The target is a bacterial cytidine deaminase.

Target sequence: MFSNQDLTLKERDLISKAREAKDKAYAPYSKFKVGAAVLTKEGKIYTGCNIENASFGLTVCAERVAIFKALSEGERRIETLAVIADVDEPVSPCGACRQVILELAKGAKILLSNKDGSQVIKTTPEELLPYGFTL

Starting nanobody, numbered sequentially along the chain: EVQLVESGGGLVQPGRSLTLSCAASGFTFSDADEGWYRQAPGKQRELVAAIIGGLKAYADSVKGRFTISRDNAKNSIYLQMNSLRPEDTALYYCARRPGKGGYYAYKYWGQGTQVTVSS

Folding the sequences together gives this model.
Amino acid sequence: MFSNQDLTLKERDLISKAREAKDKAYAPYSKFKVGAAVLTKEGKIYTGCNIENASFGLTVCAERVAIFKALSEGERRIETLAVIADVDEPVSPCGACRQVILELAKGAKILLSNKDGSQVIKTTPEELLPYGFTL
Amino acid sequence: EVQLVESGGGLVQPGRSLTLSCAASGFTFSDADEGWYRQAPGKQRELVAAIIGGLKAYADSVKGRFTISRDNAKNSIYLQMNSLRPEDTALYYCARRPGKGGYYAYKYWGQGTQVTVSS
């Protein structure tokens, strides 16, 4: 499940794009840099990084930045979302991001990576938030 | 104040089984991400098994042999280790991340329980 050997070339490339985005994070309060990359079914890539605010409710997670960029450009079908952080184990999205992923990245493959891509968890929005809110 | 205490380690022969337990105190959570890690002498700590939301994930080296589980009533997680091999010898740690809020990084760690597999 979390082995670098199970990744396709496209998945490895998407994680690399997320890693590049992570380095641009604005995280002065937590010191925790997160990057994300979205691959749409149309083949377009959108990246994001976390952007913190002193008022915690205004912080935007990397996953949401990437997803919102894609949707704001008119994309509606996300194939893969990759998330990477500066930690030794695969990063885990927060609950708010899991709810956004569940609604806006429905049907997507989710890749949760450690800092160098040597361990990656492949999952789905529904597995991340099995009793999430849907309308 | 969160404390995690691992137990259930010991010396066992190859092919045998052990169940590791990790009890949490000072903090109760039903949606936390949990993980079991191990560190053999001279090696980096590696993730062995995790619960992330509804997903149970395993390292390739233990898939099919190890099972992670959670009992929310006991505020505990477990690692059932079957068909143990000498290469599973390591200090085993549990870790928990609170399941809500905007925190990606902080995990609470236990002090570890030793598993030794040898003839």
């Amino acid at each position: 499940m979390f082995s670098n050997q199970d990744l396709t070339l496209k998945e490895r490339d998407l994680i690399s794009k997320a890693r590049e985005a992570k380095d641009k994070a604005y995280a002065p309060y937590s010191k925790f840099k997160v990057g994300a990359a979205v691959l749409t079914k149309e083949g377009k890539i959108y990246t994001g990084c976390n952007i913190e605010n002193a008022s915690f409710g205004l912080t935007v997670c990397a996953e949401r930045v990437a997803i919102f960029k894609a949707l704001s450009e008119g994309e509606r079908r996300i194939e893969t979302l990759a998330v990477i952080a500066d930690v030794d184990e695969p990063v885990s999205p927060c609950g708010a991001c899991r709810q956004v992923i569940l609604e806006l990245a429905k049907g997507a493959k989710i890749l949760l990576s450690n800092k160098d891509g040597s361990q990656v968890i492949k999952t789905t929005p529904e597995e991340l938030l099995p009793y999430g809110f849907t309308l | 104040e969160v404390q995690l205490v691992e137990s259930g380690g010991g010396l066992v022969q190859p092919g045998r089984s052990l169940t590791l337990s990790c009890a949490a105190s000072g903090f109760t959570f039903s949606d936390a991400d949990e993980g079991w890690y191990r560190q053999a002498p001279g090696k980096q700590r590696e993730l062995v098994a995790a619960i992330i939301g509804g997903l149970k994930a395993y390292a390739d080296s233990v898939k099919g042999r190890f099972t992670i589980s959670r009992d929310n009533a006991k505020n505990s997680i477990y690692l059932q280790m079957n068909s143990l091999r000498p290469e599973d010898t390591a200090l085993y740690y549990c870790a928990r991340r609170p399941g809500k809020g905007g925190y990606y990084a902080y995990k609470y760690w236990g002090q570890g329980t030793q598993v030794t597999v040898s003839s």

All structures and binding outcomes are computed predictions, not experimental measurements.

## Design 1: L55V/A57F

In CDR2, binder L55 contacts target M1, T123 and E127, while binder A57 contacts target M1, F2 and I121. With L55V/A57F in place, predicted binding falls. No reliable pose emerges to show which mutation is responsible. The starting nanobody remains the working design.

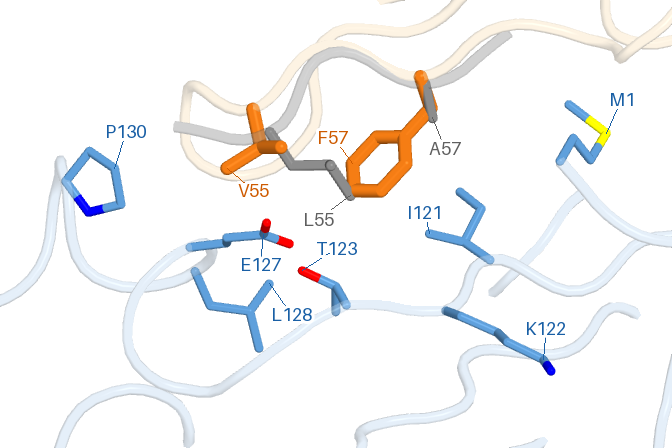
L55V/A57F near target M1, I121, T123 and E127, with old side chains gray, new ones orange and target residues blue. The close-ups each come from a single predicted structure, whose polar contacts are dashed; the description keeps to bonds found in a majority of the models.

## Design 2: A57L/R97Y

Binder A57 sits against target M1, F2 and I121, and R97 in CDR3 grazes target S92. As modelled, A57L/R97Y is a loss for binding and is dropped. The pose is uncertain; leucine may crowd the alanine site, but either mutation could be responsible.

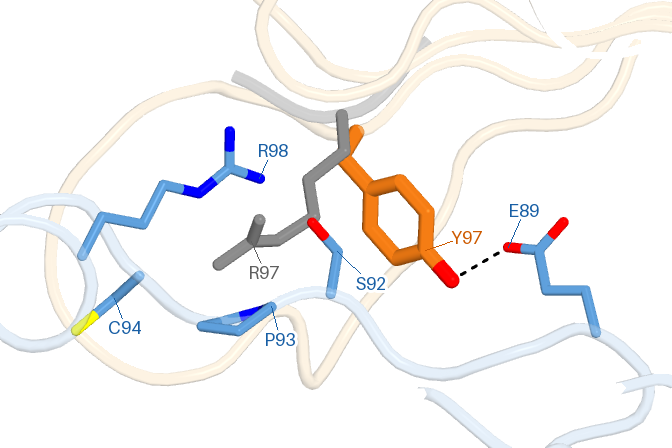
R97Y near target E89, S92 and R98.

## Design 3: L55Q/Y104I

Binder L55 meets target M1, T123 and E127, while Y104 in CDR3 lies against target F32 and V34. Versus the working design, L55Q/Y104I is predicted to be the weaker binder. It cannot be placed reliably, leaving the cause unresolved, and is set aside.

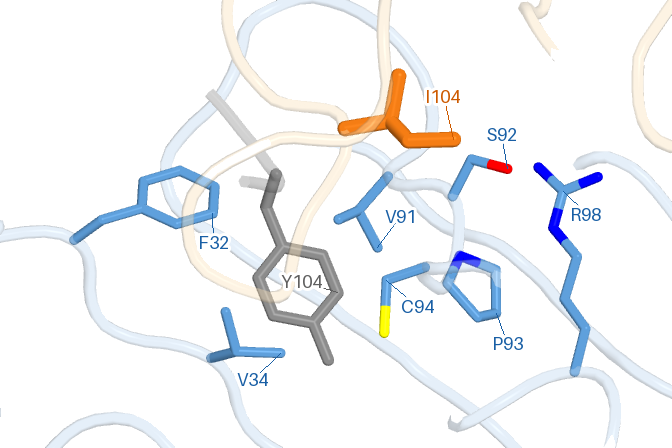
Y104I near target F32 and V34.

## Design 4: G54D/G101Y

Binder G54 in CDR2 shares a backbone hydrogen bond with target E127; G101 in CDR3 has no stable contact. Edited by G54D/G101Y, the binder is expected to bind about as strongly. Aspartate keeps the bond, which needs no side chain, and reaches target P130. Tyrosine finds no steady partner, and binder A57 loses target M1. Neither mutation is kept.

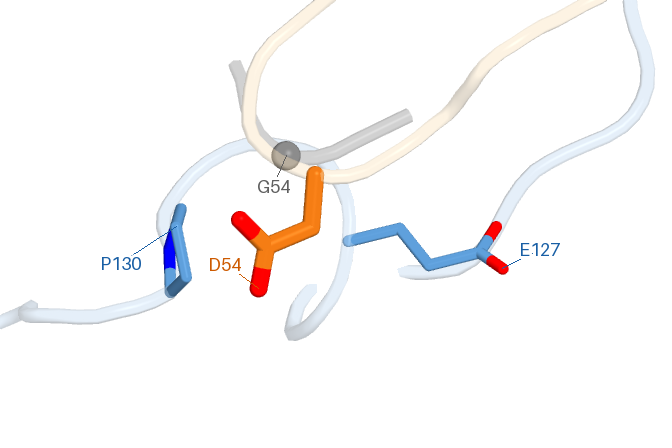
G54D beside target E127 and P130.

## Design 5: L55T

Binder L55 rests against target M1, T123 and E127. If L55T is introduced, binding is predicted to improve greatly, and this becomes the working design.

Threonine both touches and hydrogen-bonds to target T123, suggesting that a compact hydroxyl-bearing side chain suits this polar strand residue better than leucine does. Elsewhere, binder I52 and Y103 gain contacts with target L112 and V91, respectively, and binder K100 forms a backbone hydrogen bond with target G95. Binder Y37 and A57 lose their respective contacts with target E89 and M1.

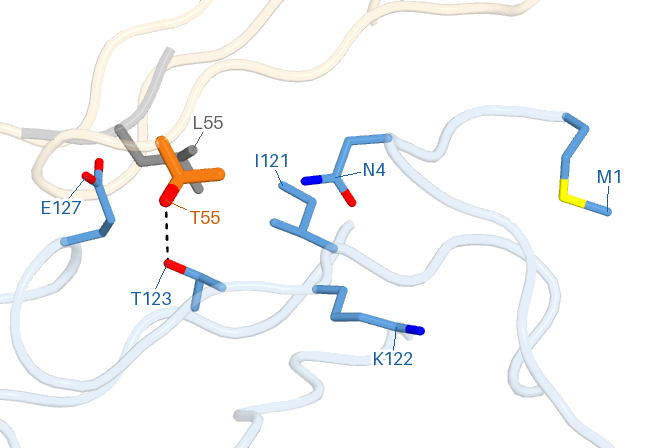
L55T near target M1, T123 and E127.

## Design 6: T55V/G99P

Binder T55 hydrogen-bonds to target T123, and G99 in CDR3 brushes target P93, C94, G95 and R98. The modelled T55V/G99P complex is much less tight than that of the working design, which stands.

Valine touches target T123 and E127 but cannot supply the hydroxyl bond, and proline only skims target G95. Binder K100 and Y103 lose backbone bonds to target G95 and S92. Both the missing hydroxyl and a proline-constrained loop may contribute.

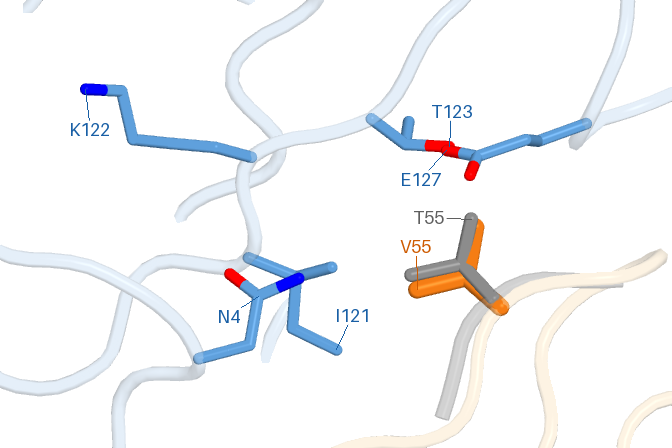
T55V near target T123 and E127.

## Design 7: Y103V

Binder Y103 in CDR3 contacts target F32, V34, V91 and P93, and hydrogen-bonds to target E63 and, backbone to backbone, S92. With Y103V in place, predicted binding stays about level. Valine retains the V91 contact and S92 bond, while binder Y104 picks up target F32, possibly compensating for the lost ring. The working design keeps Y103.

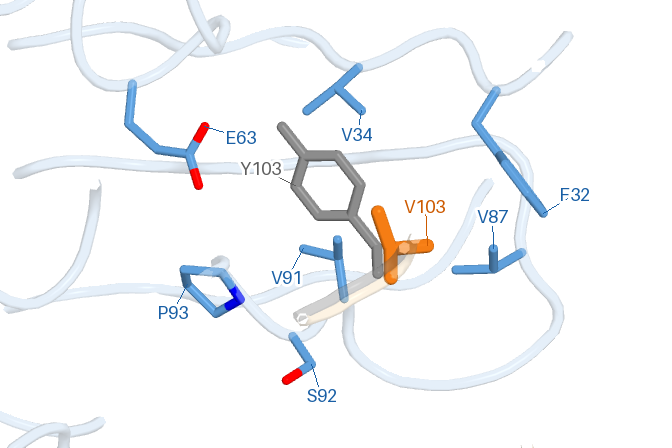
Y103V near target F32, E63, V91 and S92.

## Design 8: S30K/G102L

Binder S30 in CDR1 has no lasting contact, and G102 in CDR3 lightly touches target S92, P93 and C94. By prediction, S30K/G102L is a loss for binding and is discarded.

Lysine remains unengaged, while leucine reaches target F56. Binder K100 and Y103 lose their backbone bonds to the target, and Y103 also loses target V91. Accommodating leucine may displace the loop, although its effect is not isolated.

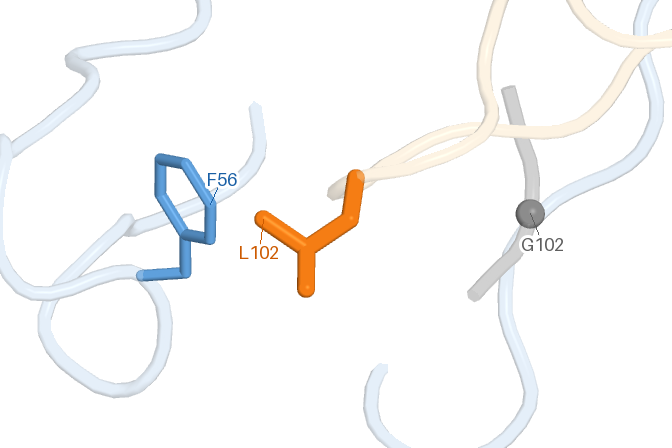
G102L beside target F56, with the old binder overlaid on the new pose.

## Design 9: T55L/A57V

Binder T55 bonds to target T123, and binder A57 contacts target F2 and I121. Versus the working design, T55L/A57V is predicted to be much the weaker binder and is rejected. No dependable pose is available. Restoring leucine probably forfeits the benefit seen in design 5; valine's share is unknown.

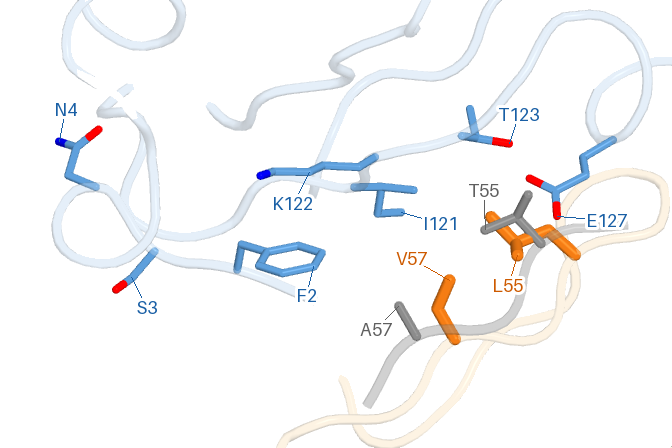
T55L/A57V near target F2, I121 and T123.

## Design 10: S30Y/G99I

Binder S30 lacks a steady partner, and binder G99 only grazes target P93, C94, G95 and R98. Edited by S30Y/G99I, the binder is expected to bind more strongly, and both mutations enter the working design.

Isoleucine lies against target G95 and R98 and forms a backbone hydrogen bond with G95. Binder Y104 gains target E52, while binder Y103 loses target P93. Because Y30 makes no stable contact, nonpolar bulk against the target helix is the likelier explanation, though the mutations are not tested separately.

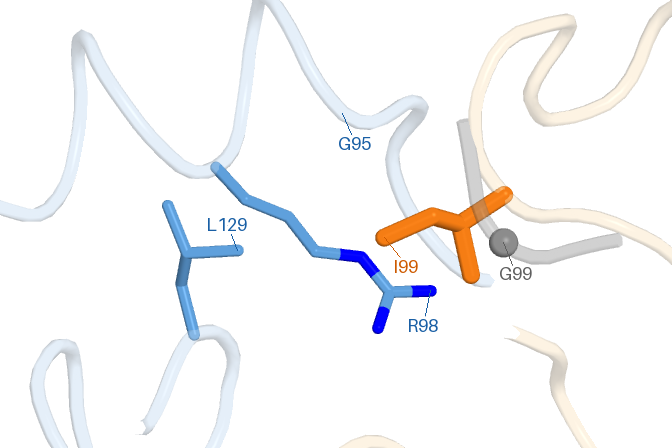
G99I near target G95 and R98.

## Design 11: D33Q

Binder D33 in CDR1 hydrogen-bonds to target S92 and forms a salt bridge with target R98. If D33Q is introduced, binding is predicted to weaken sharply, so aspartate stays. The pose becomes uncertain. Neutral glutamine can hydrogen-bond but cannot form the salt bridge, which suggests that the charge helps anchor the binder.

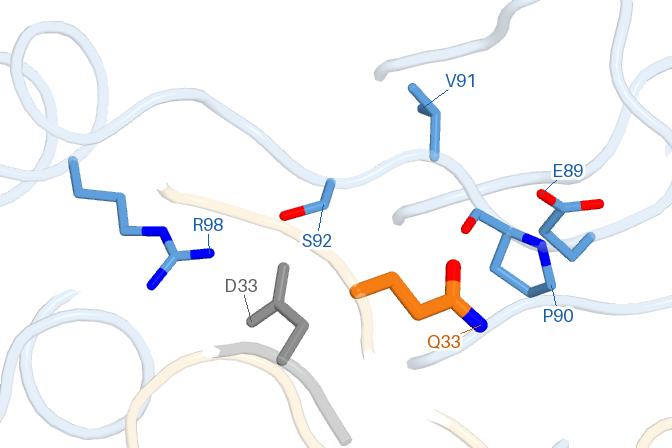
D33Q near target S92 and R98.

## Design 12: G53Y/I99D

Binder G53 in CDR2 skims target R98, E127, L128 and P130, while binder I99 rests on target G95 and R98. The modelled G53Y/I99D complex is far less tight than that of the working design, and the pair is dropped. With no trustworthy pose, explanations are tentative: tyrosine may not fit, and aspartate removes nonpolar surface.

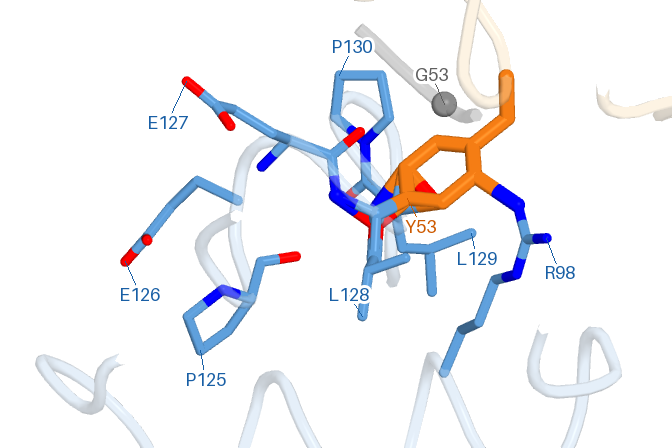
G53Y near target R98, E127, L128 and P130.

## Design 13: Y30E/G54R

Binder Y30 has no persistent contact, and binder G54 shares a backbone bond with target E127. With Y30E/G54R in place, predicted binding rises, giving a new working design.

Arginine keeps the bond and lies along target E127 and P130; binder E30 stays unengaged. Aspartate also reaches P130 in design 4 without a gain, so arginine's length or its positive charge near E127 may matter. A contribution from E30 cannot be excluded.

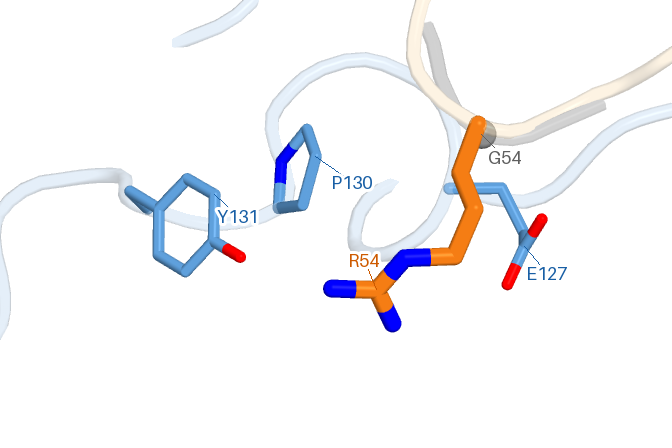
G54R near target E127 and P130.

## Design 14: T55E

Binder T55 touches and hydrogen-bonds to target T123. As computed, T55E is a large loss for binding, and threonine is retained. The variant has no well-defined pose. Glutamate may be too long to reproduce the bond, and nearby target E127 may repel it.

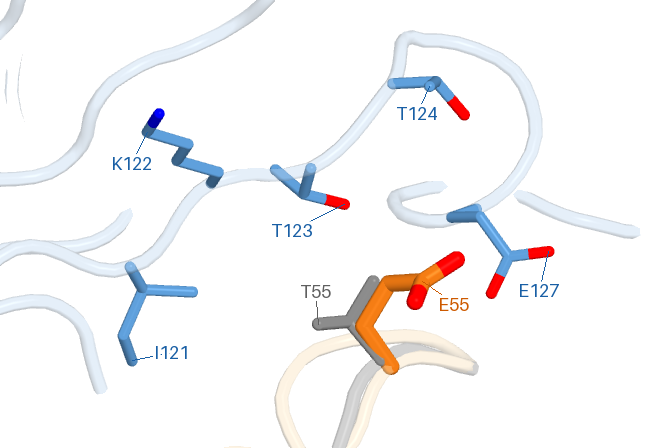
T55E near target T123 and E127, with the variant overlaid on the earlier pose.

## Design 15: I99G/K100R

Binder I99 engages target G95 and R98, while binder K100 brushes target C94 and G95. Versus the working design, I99G/K100R is predicted to be a far weaker binder and is not adopted.

Neither new residue holds a steady contact. The pose shifts, and binder Y104 loses its contact with target S30 and its hydrogen bond to target E52. This fits a role for isoleucine in seating CDR3, although K100R may also contribute.

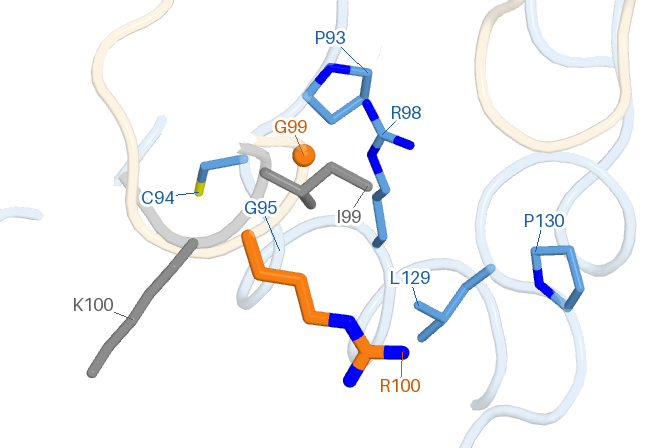
I99G/K100R near target C94, G95 and R98.

## Design 16: I52L

Binder I52 in CDR2 contacts target S92, L112 and I121. Edited by I52L, the binder is expected to bind about as strongly. Leucine trades target L112 for L128 and keeps the other contacts, suggesting that either aliphatic shape fits. Isoleucine is retained.

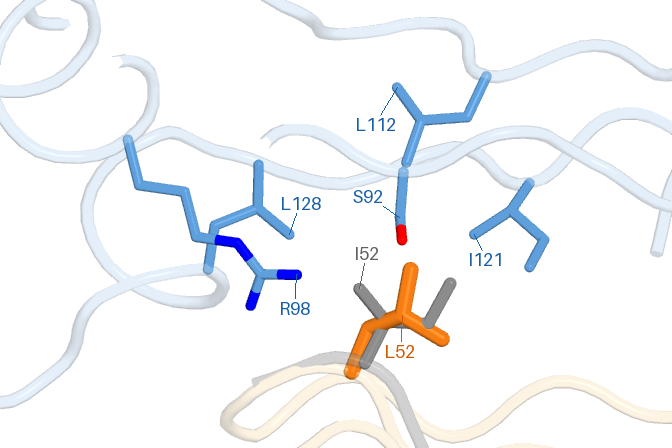
I52L near target S92, L112, I121 and L128.

## Final design and target preferences

The best design overall is design 13, which carries S30E/G54R/L55T/G99I relative to the start and is predicted to bind far more strongly, with a confidently modelled interface.

Final sequence: EVQLVESGGGLVQPGRSLTLSCAASGFTFEDADEGWYRQAPGKQRELVAAIIGRTKAYADSVKGRFTISRDNAKNSIYLQMNSLRPEDTALYYCARRPIKGGYYAYKYWGQGTQVTVSS

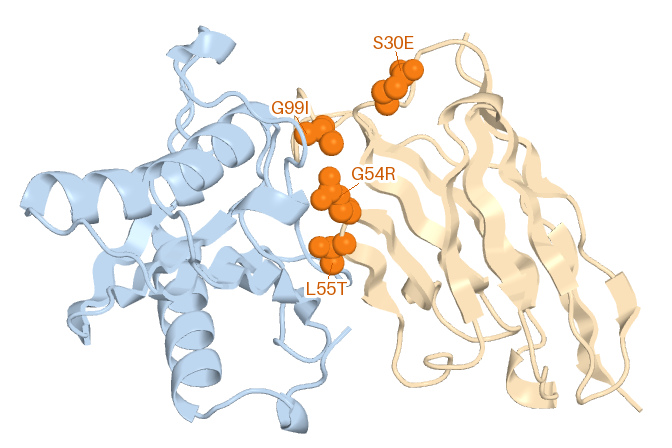
The final complex, with the target pale blue, the binder pale orange and side chains that differ from the start as orange spheres.

The predictions most clearly favor threonine at binder position 55, hydrogen-bonding to target T123, and aspartate at 33, pairing with target R98. Paired mutations also support isoleucine at 99 against target G95 and R98, and arginine at 54 along target E127 and P130. Binder Y103 and Y104 spread the interface toward target F32 and E52, and binder Y37 and K107 engage target E89. Binder position 103 tolerates valine and 52 tolerates leucine, while 30 makes no steady contact.

The predictions disfavor replacing binder D33 with neutral glutamine or placing leucine or glutamate at 55. Less certainly, because the mutations come in pairs, they argue against valine or glutamine at 55, against glycine, proline or aspartate at 99, and against enlarging binder G53, A57 or G102.